Client: The target is a DUF4249 family protein from a Cryomorphaceae bacterium: MIKRTYTLIVPLALFATSFYSCKKIDQSPDYPFTITVKTLEDSTRIQNAKVEIYVPPTIGSKVTFVASTDEKGEVSFEYDKDAVFNVRATRGSSQANSTPTYIGCTYVRLEPNKHVYQTVYIRPYDPEAPGCTL

The starting nanobody is: EVQLVESGGGLVQPGGSLRLSCAASDYLSNFLAMGWYRQAPGKGREFVAAIYLGDLTYYADSVKGRFTISRDNSKNTVYLQMNSLRAEDTAVYYCAAILKSQLFGTYWGQGTQVTVSS

Structure prediction before any mutation:
Amino acid sequence: MIKRTYTLIVPLALFATSFYSCKKIDQSPDYPFTITVKTLEDSTRIQNAKVEIYVPPTIGSKVTFVASTDEKGEVSFEYDKDAVFNVRATRGSSQANSTPTYIGCTYVRLEPNKHVYQTVYIRPYDPEAPGCTL
Amino acid sequence: EVQLVESGGGLVQPGGSLRLSCAASDYLSNFLAMGWYRQAPGKGREFVAAIYLGDLTYYADSVKGRFTISRDNSKNTVYLQMNSLRAEDTAVYYCAAILKSQLFGTYWGQGTQVTVSS
Repeated sequence: MIKRTYTLIVPLALFATSFYSCKKIDQSPDYPFTITVKTLEDSTRIQNAKVEIYVPPTIGSKVTFVASTDEKGEVSFEYDKDAVFNVRATRGSSQANSTPTYIGCTYVRLEPNKHVYQTVYIRPYDPEAPGCTL
Repeated sequence: EVQLVESGGGLVQPGGSLRLSCAASDYLSNFLAMGWYRQAPGKGREFVAAIYLGDLTYYADSVKGRFTISRDNSKNTVYLQMNSLRAEDTAVYYCAAILKSQLFGTYWGQGTQVTVSS
């Protein structure tokens, strides 16, 4: 017989399938970003400035993130979806709910899988322009 | 100086619809955000909806699914489509905006009355 048609019994094809079954990796994008706080007057980097990251305010002071800047005047966060955030930076408040000595506002637009950098400049608090509240 | 002019308020029955308009005196591309706040009698101002650059939208929980914010850049106008209106939606509705180039202070319109009543 002529059935020597070499069947090449494909049990070796099973060898490749094990790679697919083990490779369930989360492919959701990360949205990392860093805020630097500087004085408007001379661009000095400011440690221990409070940075609030928020979306349009509802009733009350709800924020998405809050933290203080490090010795380089920087603070970093990570989000999990597309966003544009308001950024509020304050310095010189020694107690909660106190009026700050310095305030600054900016915004940050996040990008998927890309570390975004933004600077906020703080200036002496001005009650005529409290800023940042939309 | 930015000016915002609201229109489209009125009296409507529960379950009805209204569309508010806010015409800006500047190009919409100059704004970080535009949005709507409302104030009912005897209550504080509350957030309703906002549209940010890149067409990112945000809604208060109380209106989500019923209200839609949108814009028409060619008319420098932002809209609030209000569907399934309820008595608790009765308020003066204010347009608000923030310029990208000036992040202190908020520009406000004069307000338009929305009344939901049988």

Where does it sit?

Consultant: The site includes the target's helical Pro57, Thr58 and Ile59, strand residues such as Val84, Asn86, Cys105 and Tyr107, and nearby loops. Numbering is sequential along each chain, with no antibody scheme. Both the structures and the binding changes are a model's predictions, not measurements.

Client: What does the first step, Y58F in CDR2, do?

Consultant: Predicted affinity decreases sharply. The binder's Tyr58 rests against target Val55 and hydrogen-bonds to the backbone of Val84. Phenylalanine lacks the hydroxyl, and the variant has no reliable placement, so that bond may anchor the starting pose.

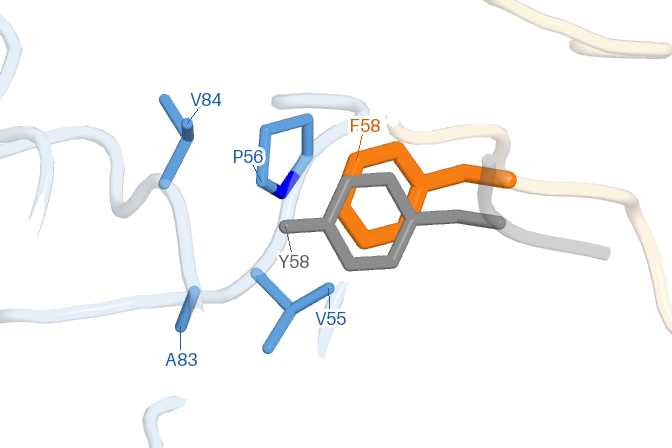
Y58F beside target Val55, Pro56, Ala83 and Val84, with the old side chain gray, the new one orange and the target's residues blue. Throughout, dashed lines are the polar contacts of just the one model drawn; the text counts only contacts that most of the models share.

Client: And L53D, in the same loop?

Consultant: It ranks far lower. The binder's Leu53 lies against target Val84, Tyr107 and Arg109, whereas with aspartate the model cannot settle on a pose. Even with an arginine nearby, this patch seems to prefer a nonpolar partner.

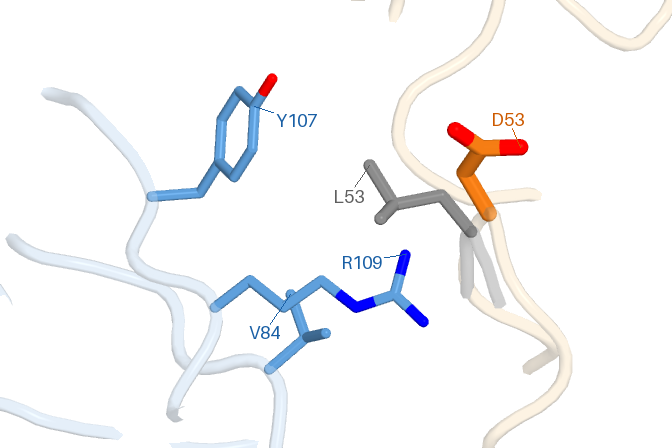
L53D laid onto the earlier pose, with target Val84, Tyr107 and Arg109.

Client: What about L103S in CDR3?

Consultant: That is expected to reduce affinity greatly. The binder's Leu103 covers the target strand at Cys105, Thr106 and Tyr107. Small, polar serine probably cannot fill that space, and no dependable complex emerges.

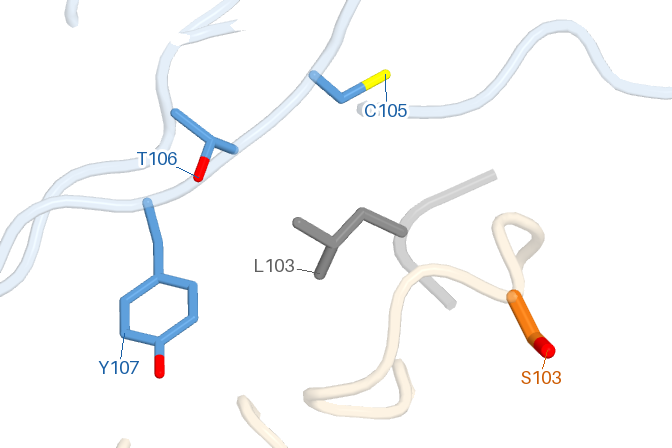
L103S laid onto the earlier pose, with target Cys105, Thr106 and Tyr107.

Client: How do Y52L, L53I and I98E fare together?

Consultant: Predicted affinity increases, making this the best design so far. In CDR3, Glu98 trades isoleucine's contact with target Leu134 for hydrogen bonds to Thr58 and Asn86. Leu52 keeps target Pro56 and Val84 but gives up tyrosine's bond to Asn86, while Ile53 keeps Val84 and Tyr107 but leaves Arg109.

The pose shifts too: the binder's Lys100 reaches target Tyr107, and its Tyr58 loses the bond to Val84. Glutamate plausibly suits its polar partners, but no single change can take the credit.

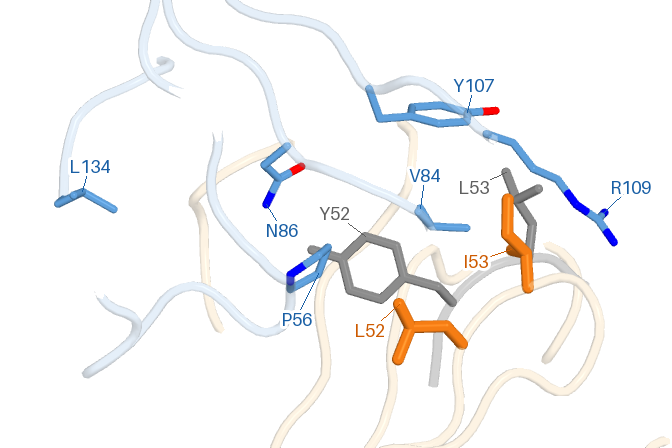
Y52L and L53I with target Pro56, Val84, Asn86, Tyr107, Arg109 and Leu134.

Client: With those carried forward, what does L32Q do in CDR1?

Consultant: The design ranks much lower. The binder's Leu32 touches target Pro56, Val84 and Tyr107. Glutamine keeps only Tyr107 and adds a hydrogen bond to Asn86, which apparently cannot make up for the lost hydrophobic packing.

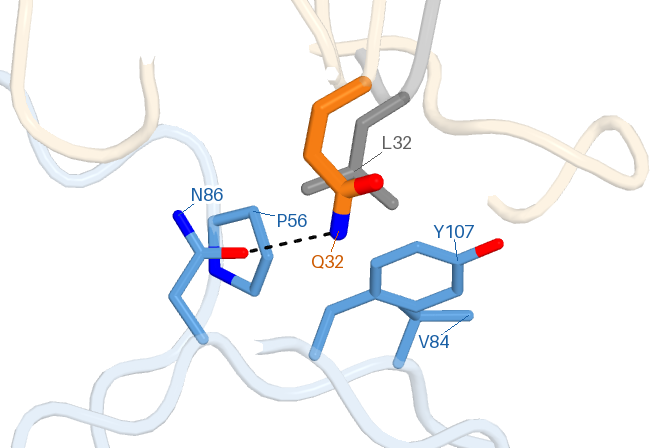
L32Q with target Pro56, Val84, Asn86 and Tyr107.

Client: Next, L56V, F104Y and T106L?

Consultant: The combination ranks lower. In CDR2, Val56 moves from target Asp82 and Ala83 to Val84. In CDR3, Tyr104 gains target Pro57 but loses phenylalanine's contacts with Thr58, Val87 and Arg88, and Leu106 meets Thr58 instead of Ile59. The aromatic ring may sit less well, though this step cannot separate the causes.

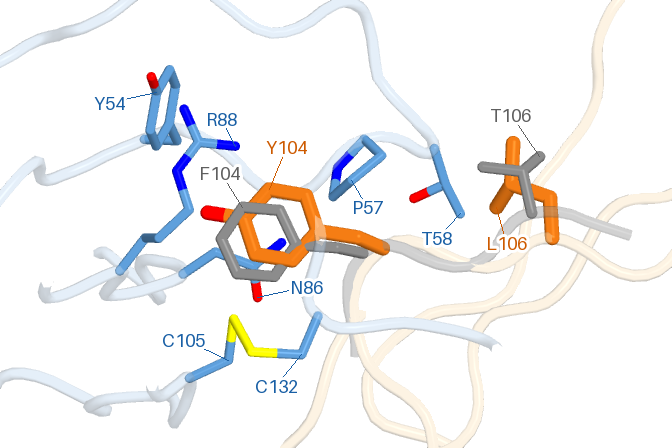
F104Y and T106L with target Tyr54, Pro57, Thr58, Asn86, Arg88, Cys105 and Cys132.

Client: How about L103M?

Consultant: Predicted affinity falls steeply. Methionine leaves the target's Cys105 to Tyr107 stretch and only grazes Gly131. It is hydrophobic too, so leucine's branched shape probably matters.

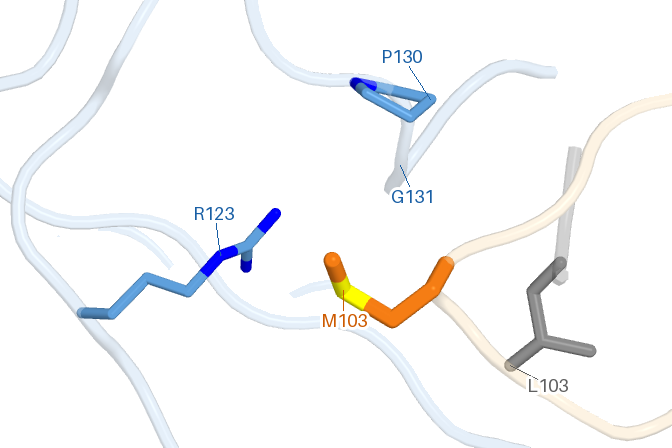
L103M with target Arg123, Pro130 and Gly131, the old binder laid onto the new pose.

Client: And Y58E with L103F and F104I?

Consultant: They are expected to reduce affinity substantially. The binder's Glu58 touches target Ile59 instead of Val55. Phe103 merely brushes target Pro130 and Gly131, and Ile104 finds no stable partner. Both CDR3 positions thus leave the target's strands, a likely cause of the drop.

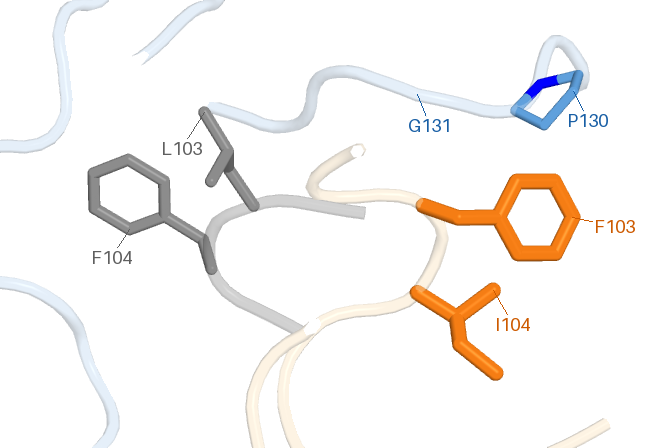
L103F and F104I with target Pro130 and Gly131, the old binder laid onto the new pose.

Client: What happens with G105V in CDR3?

Consultant: It ranks higher and becomes the best design so far. Glycine has no lasting contact, and valine only skims target Pro130 and Gly131. However, the binder's Leu103 gains a backbone-to-backbone hydrogen bond with target Cys132, and framework Tyr37 meets target Thr58. Valine restricts the backbone more than glycine, so it may help by steadying the loop.

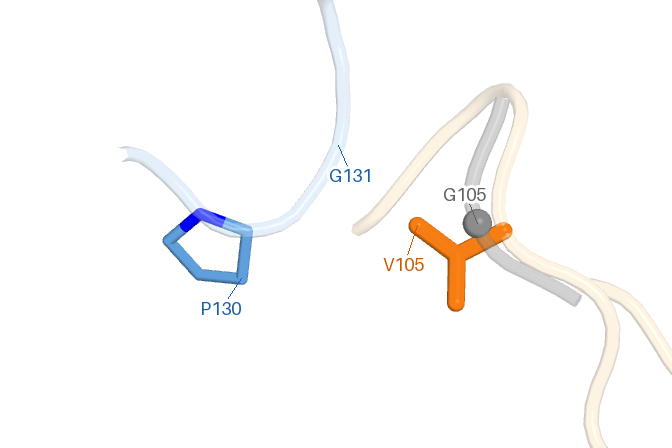
G105V with target Pro130 and Gly131.

Client: From there, what does E98I do?

Consultant: Predicted affinity decreases markedly. The binder's Glu98 touches target Pro57 and hydrogen-bonds to Asn86. Isoleucine lies against Pro57 and Thr58 but cannot make that bond, and the binder's Leu103 also loses its link to target Cys132. Glutamate's polar contact seems to help hold CDR3 in place.

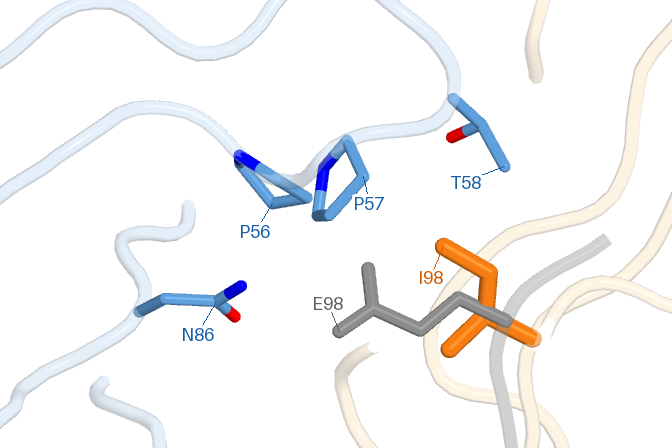
E98I with target Pro56, Pro57, Thr58 and Asn86.

Client: And F104Y by itself?

Consultant: It ranks far below the best design so far. The binder's Phe104 nestles among target Tyr54, Asn86, Val87, Arg88 and Cys105. Tyrosine exchanges Val87 and Arg88 for Thr58, Cys132 and Leu134, and the neighboring backbone bond to Cys132 disappears. The added hydroxyl appears to displace the ring.

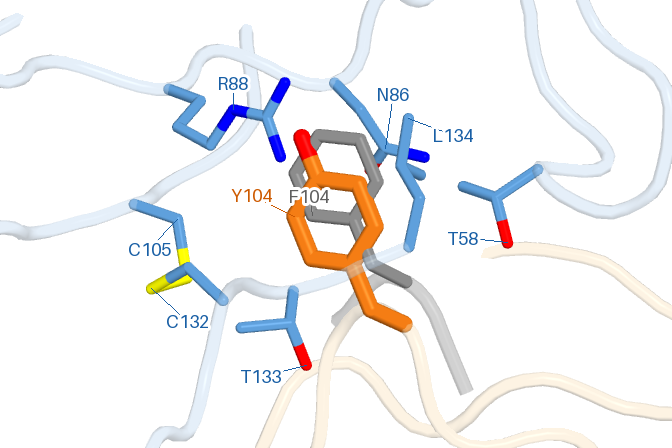
F104Y with target Thr58, Asn86, Arg88, Cys105, Cys132, Thr133 and Leu134.

Client: What about T106L by itself?

Consultant: This change is expected to enhance affinity, and it is carried forward. The binder's threonine hardly reaches target Pro57, while the longer leucine covers both Pro57 and Thr58, probably burying more of the helix surface. A change can therefore help even after appearing in a combination that ranks lower.

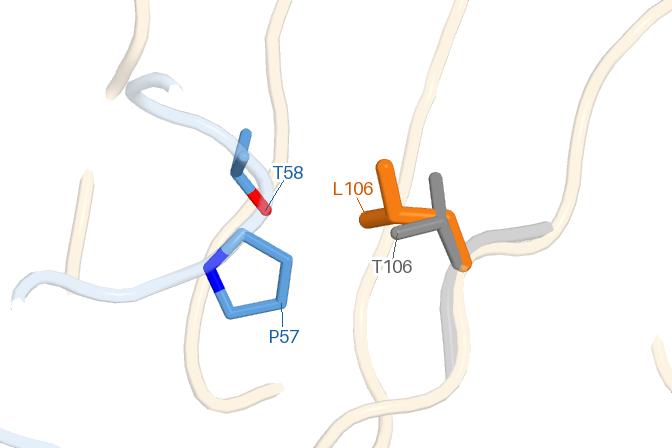
T106L with target Pro57 and Thr58.

Client: How does L103P compare?

Consultant: It ranks lower. Proline keeps target Cys105 and Thr106 but loses Tyr107 and the backbone bond to Cys132. Its compact ring has less reach than leucine and leaves no backbone NH to donate, which may explain those losses.

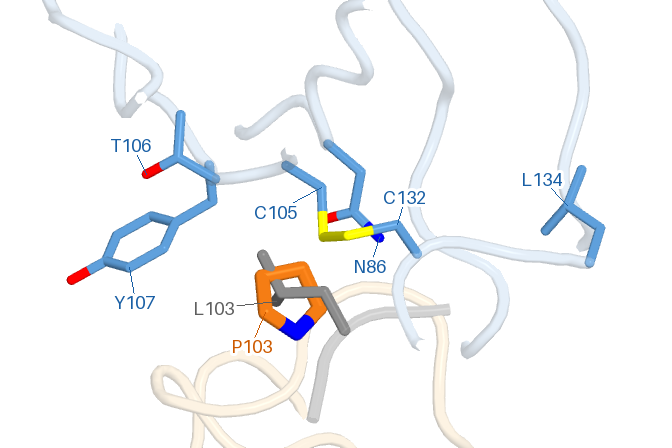
L103P with target Asn86, Cys105, Thr106, Tyr107, Cys132 and Leu134.

Client: And S101G, L103P and L106T together?

Consultant: Predicted affinity drops a long way. Binder position 101 has no consistent contact either way. Pro103 again loses target Tyr107 and Cys132, and the binder's Thr106 retains only a light touch on target Pro57. The two packing losses may add up, although glycine could also loosen the loop.

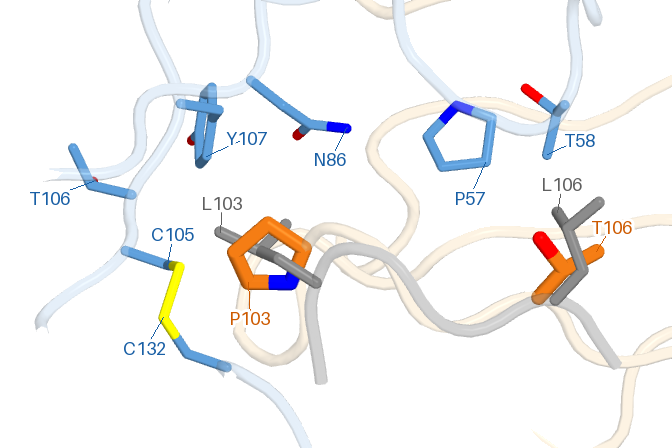
L103P and L106T with target Pro57, Thr58, Asn86, Cys105, Thr106, Tyr107 and Cys132.

Client: What of L32I, E98V and L106H?

Consultant: That set ranks much lower. The binder's Ile32 preserves contact with target Val84 and Tyr107, but Val98 cannot hydrogen-bond to Asn86. His106 bonds to the backbone of target Pro57 while losing Thr58. Losing glutamate is a reasonable suspect, given E98I, but is not isolated here.

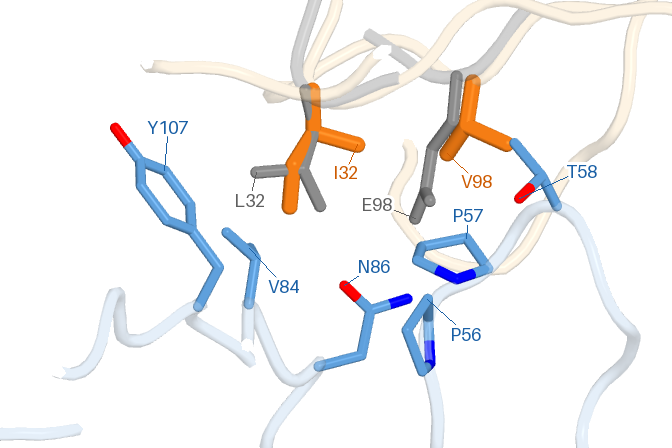
L32I and E98V with target Pro56, Pro57, Thr58, Val84, Asn86 and Tyr107.

Client: Then L32F, L52V and K100E?

Consultant: A large decrease in affinity is predicted. The binder's Phe32 adds target Pro56 and Asn86, and Glu100 adds a hydrogen bond to Tyr107. Meanwhile Val52 loses target Ile59, and Ile53 loses Val84. The bulkier ring might disturb CDR2, but these mixed contacts do not clearly explain so large a drop.

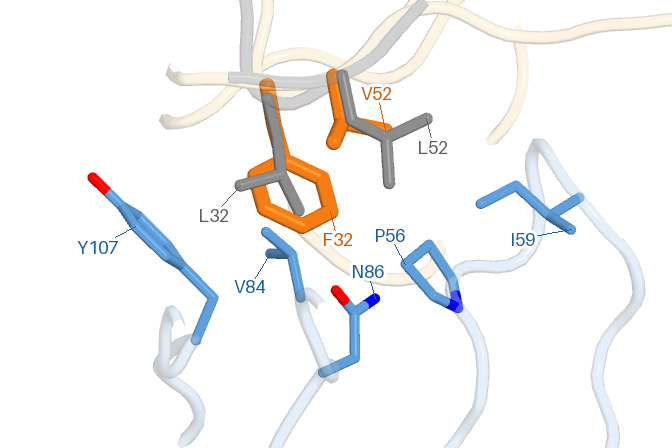
L32F and L52V with target Pro56, Ile59, Val84, Asn86 and Tyr107.

Client: What does L103N do?

Consultant: It is expected to reduce affinity considerably. Asparagine hydrogen-bonds to target Asn86 and the backbone of Thr106, but gives up Cys105, Tyr107 and the bond to Cys132. Although close to leucine in size, its polar amide seems a poor substitute on this strand.

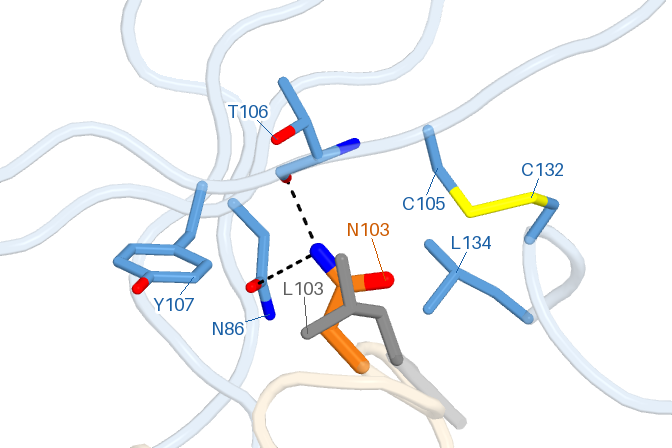
L103N with target Asn86, Cys105, Thr106, Tyr107, Cys132 and Leu134.

Client: And L52Y, S101N and L103P?

Consultant: The variant ranks far lower. The binder's Tyr52 trades target Ile59 for Pro56 and a hydrogen bond to Thr58, while Asn101 stays clear of the target. Pro103 shows its familiar losses, and the binder's Ala33 and Ile53 lose target Thr58 and Tyr107, respectively. Since proline alone costs less, the other changes probably contribute.

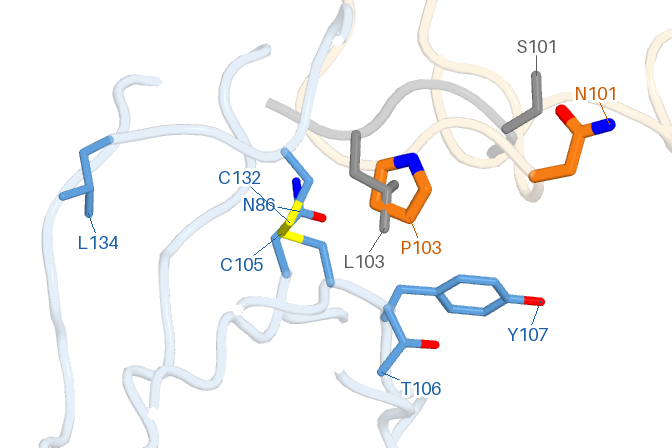
L103P and S101N with target Asn86, Cys105, Thr106, Tyr107, Cys132 and Leu134.

Client: Which design is best overall?

Consultant: The one carrying Y52L, L53I, I98E, G105V and T106L. It ranks far higher than the start, with a confidently predicted interface.

Its sequence is: EVQLVESGGGLVQPGGSLRLSCAASDYLSNFLAMGWYRQAPGKGREFVAAILIGDLTYYADSVKGRFTISRDNSKNTVYLQMNSLRAEDTAVYYCAAELKSQLFVLYWGQGTQVTVSS

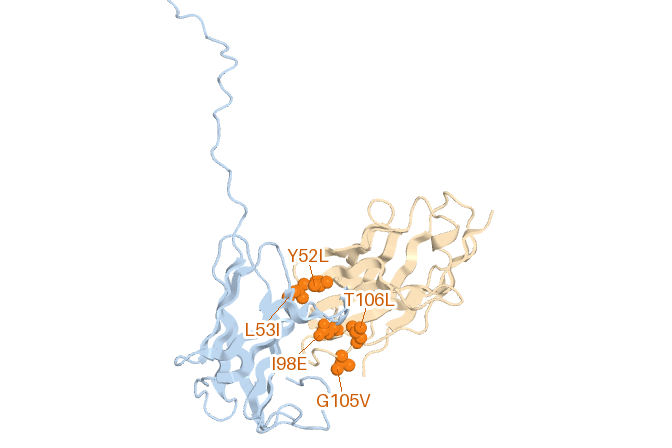
The final complex, with the target pale blue, the binder pale orange and side chains that differ from the start as orange spheres.

Client: So what does this target want from a binder?

Consultant: The predictions favor a largely hydrophobic face with well-placed hydrogen bonds. In the binder's CDR3, they favor Leu103 on the target's Cys105 to Tyr107 strand, its backbone bonded to Cys132, and Phe104 against target Val87 and Arg88. Glu98 supplies a polar partner for target Asn86, Val105 may steady the loop, and Leu106 covers target Pro57 and Thr58.

Around target Val84, they favor aliphatic side chains at binder positions 32, 52 and 53, though Leu52 and Ile53 enter only as part of a combination. Framework Tyr37 adds hydrogen bonds to the target backbone at Pro57, Thr58 and Gly60.

They disfavor polar replacements at binder positions 32 and 53, every tested alternative to Leu103, a hydroxyl on Phe104, a nonpolar residue at 98 and, in the starting pose, removing the hydroxyl of Tyr58. At 32 and 103, new side-chain hydrogen bonds do not appear to repay lost packing.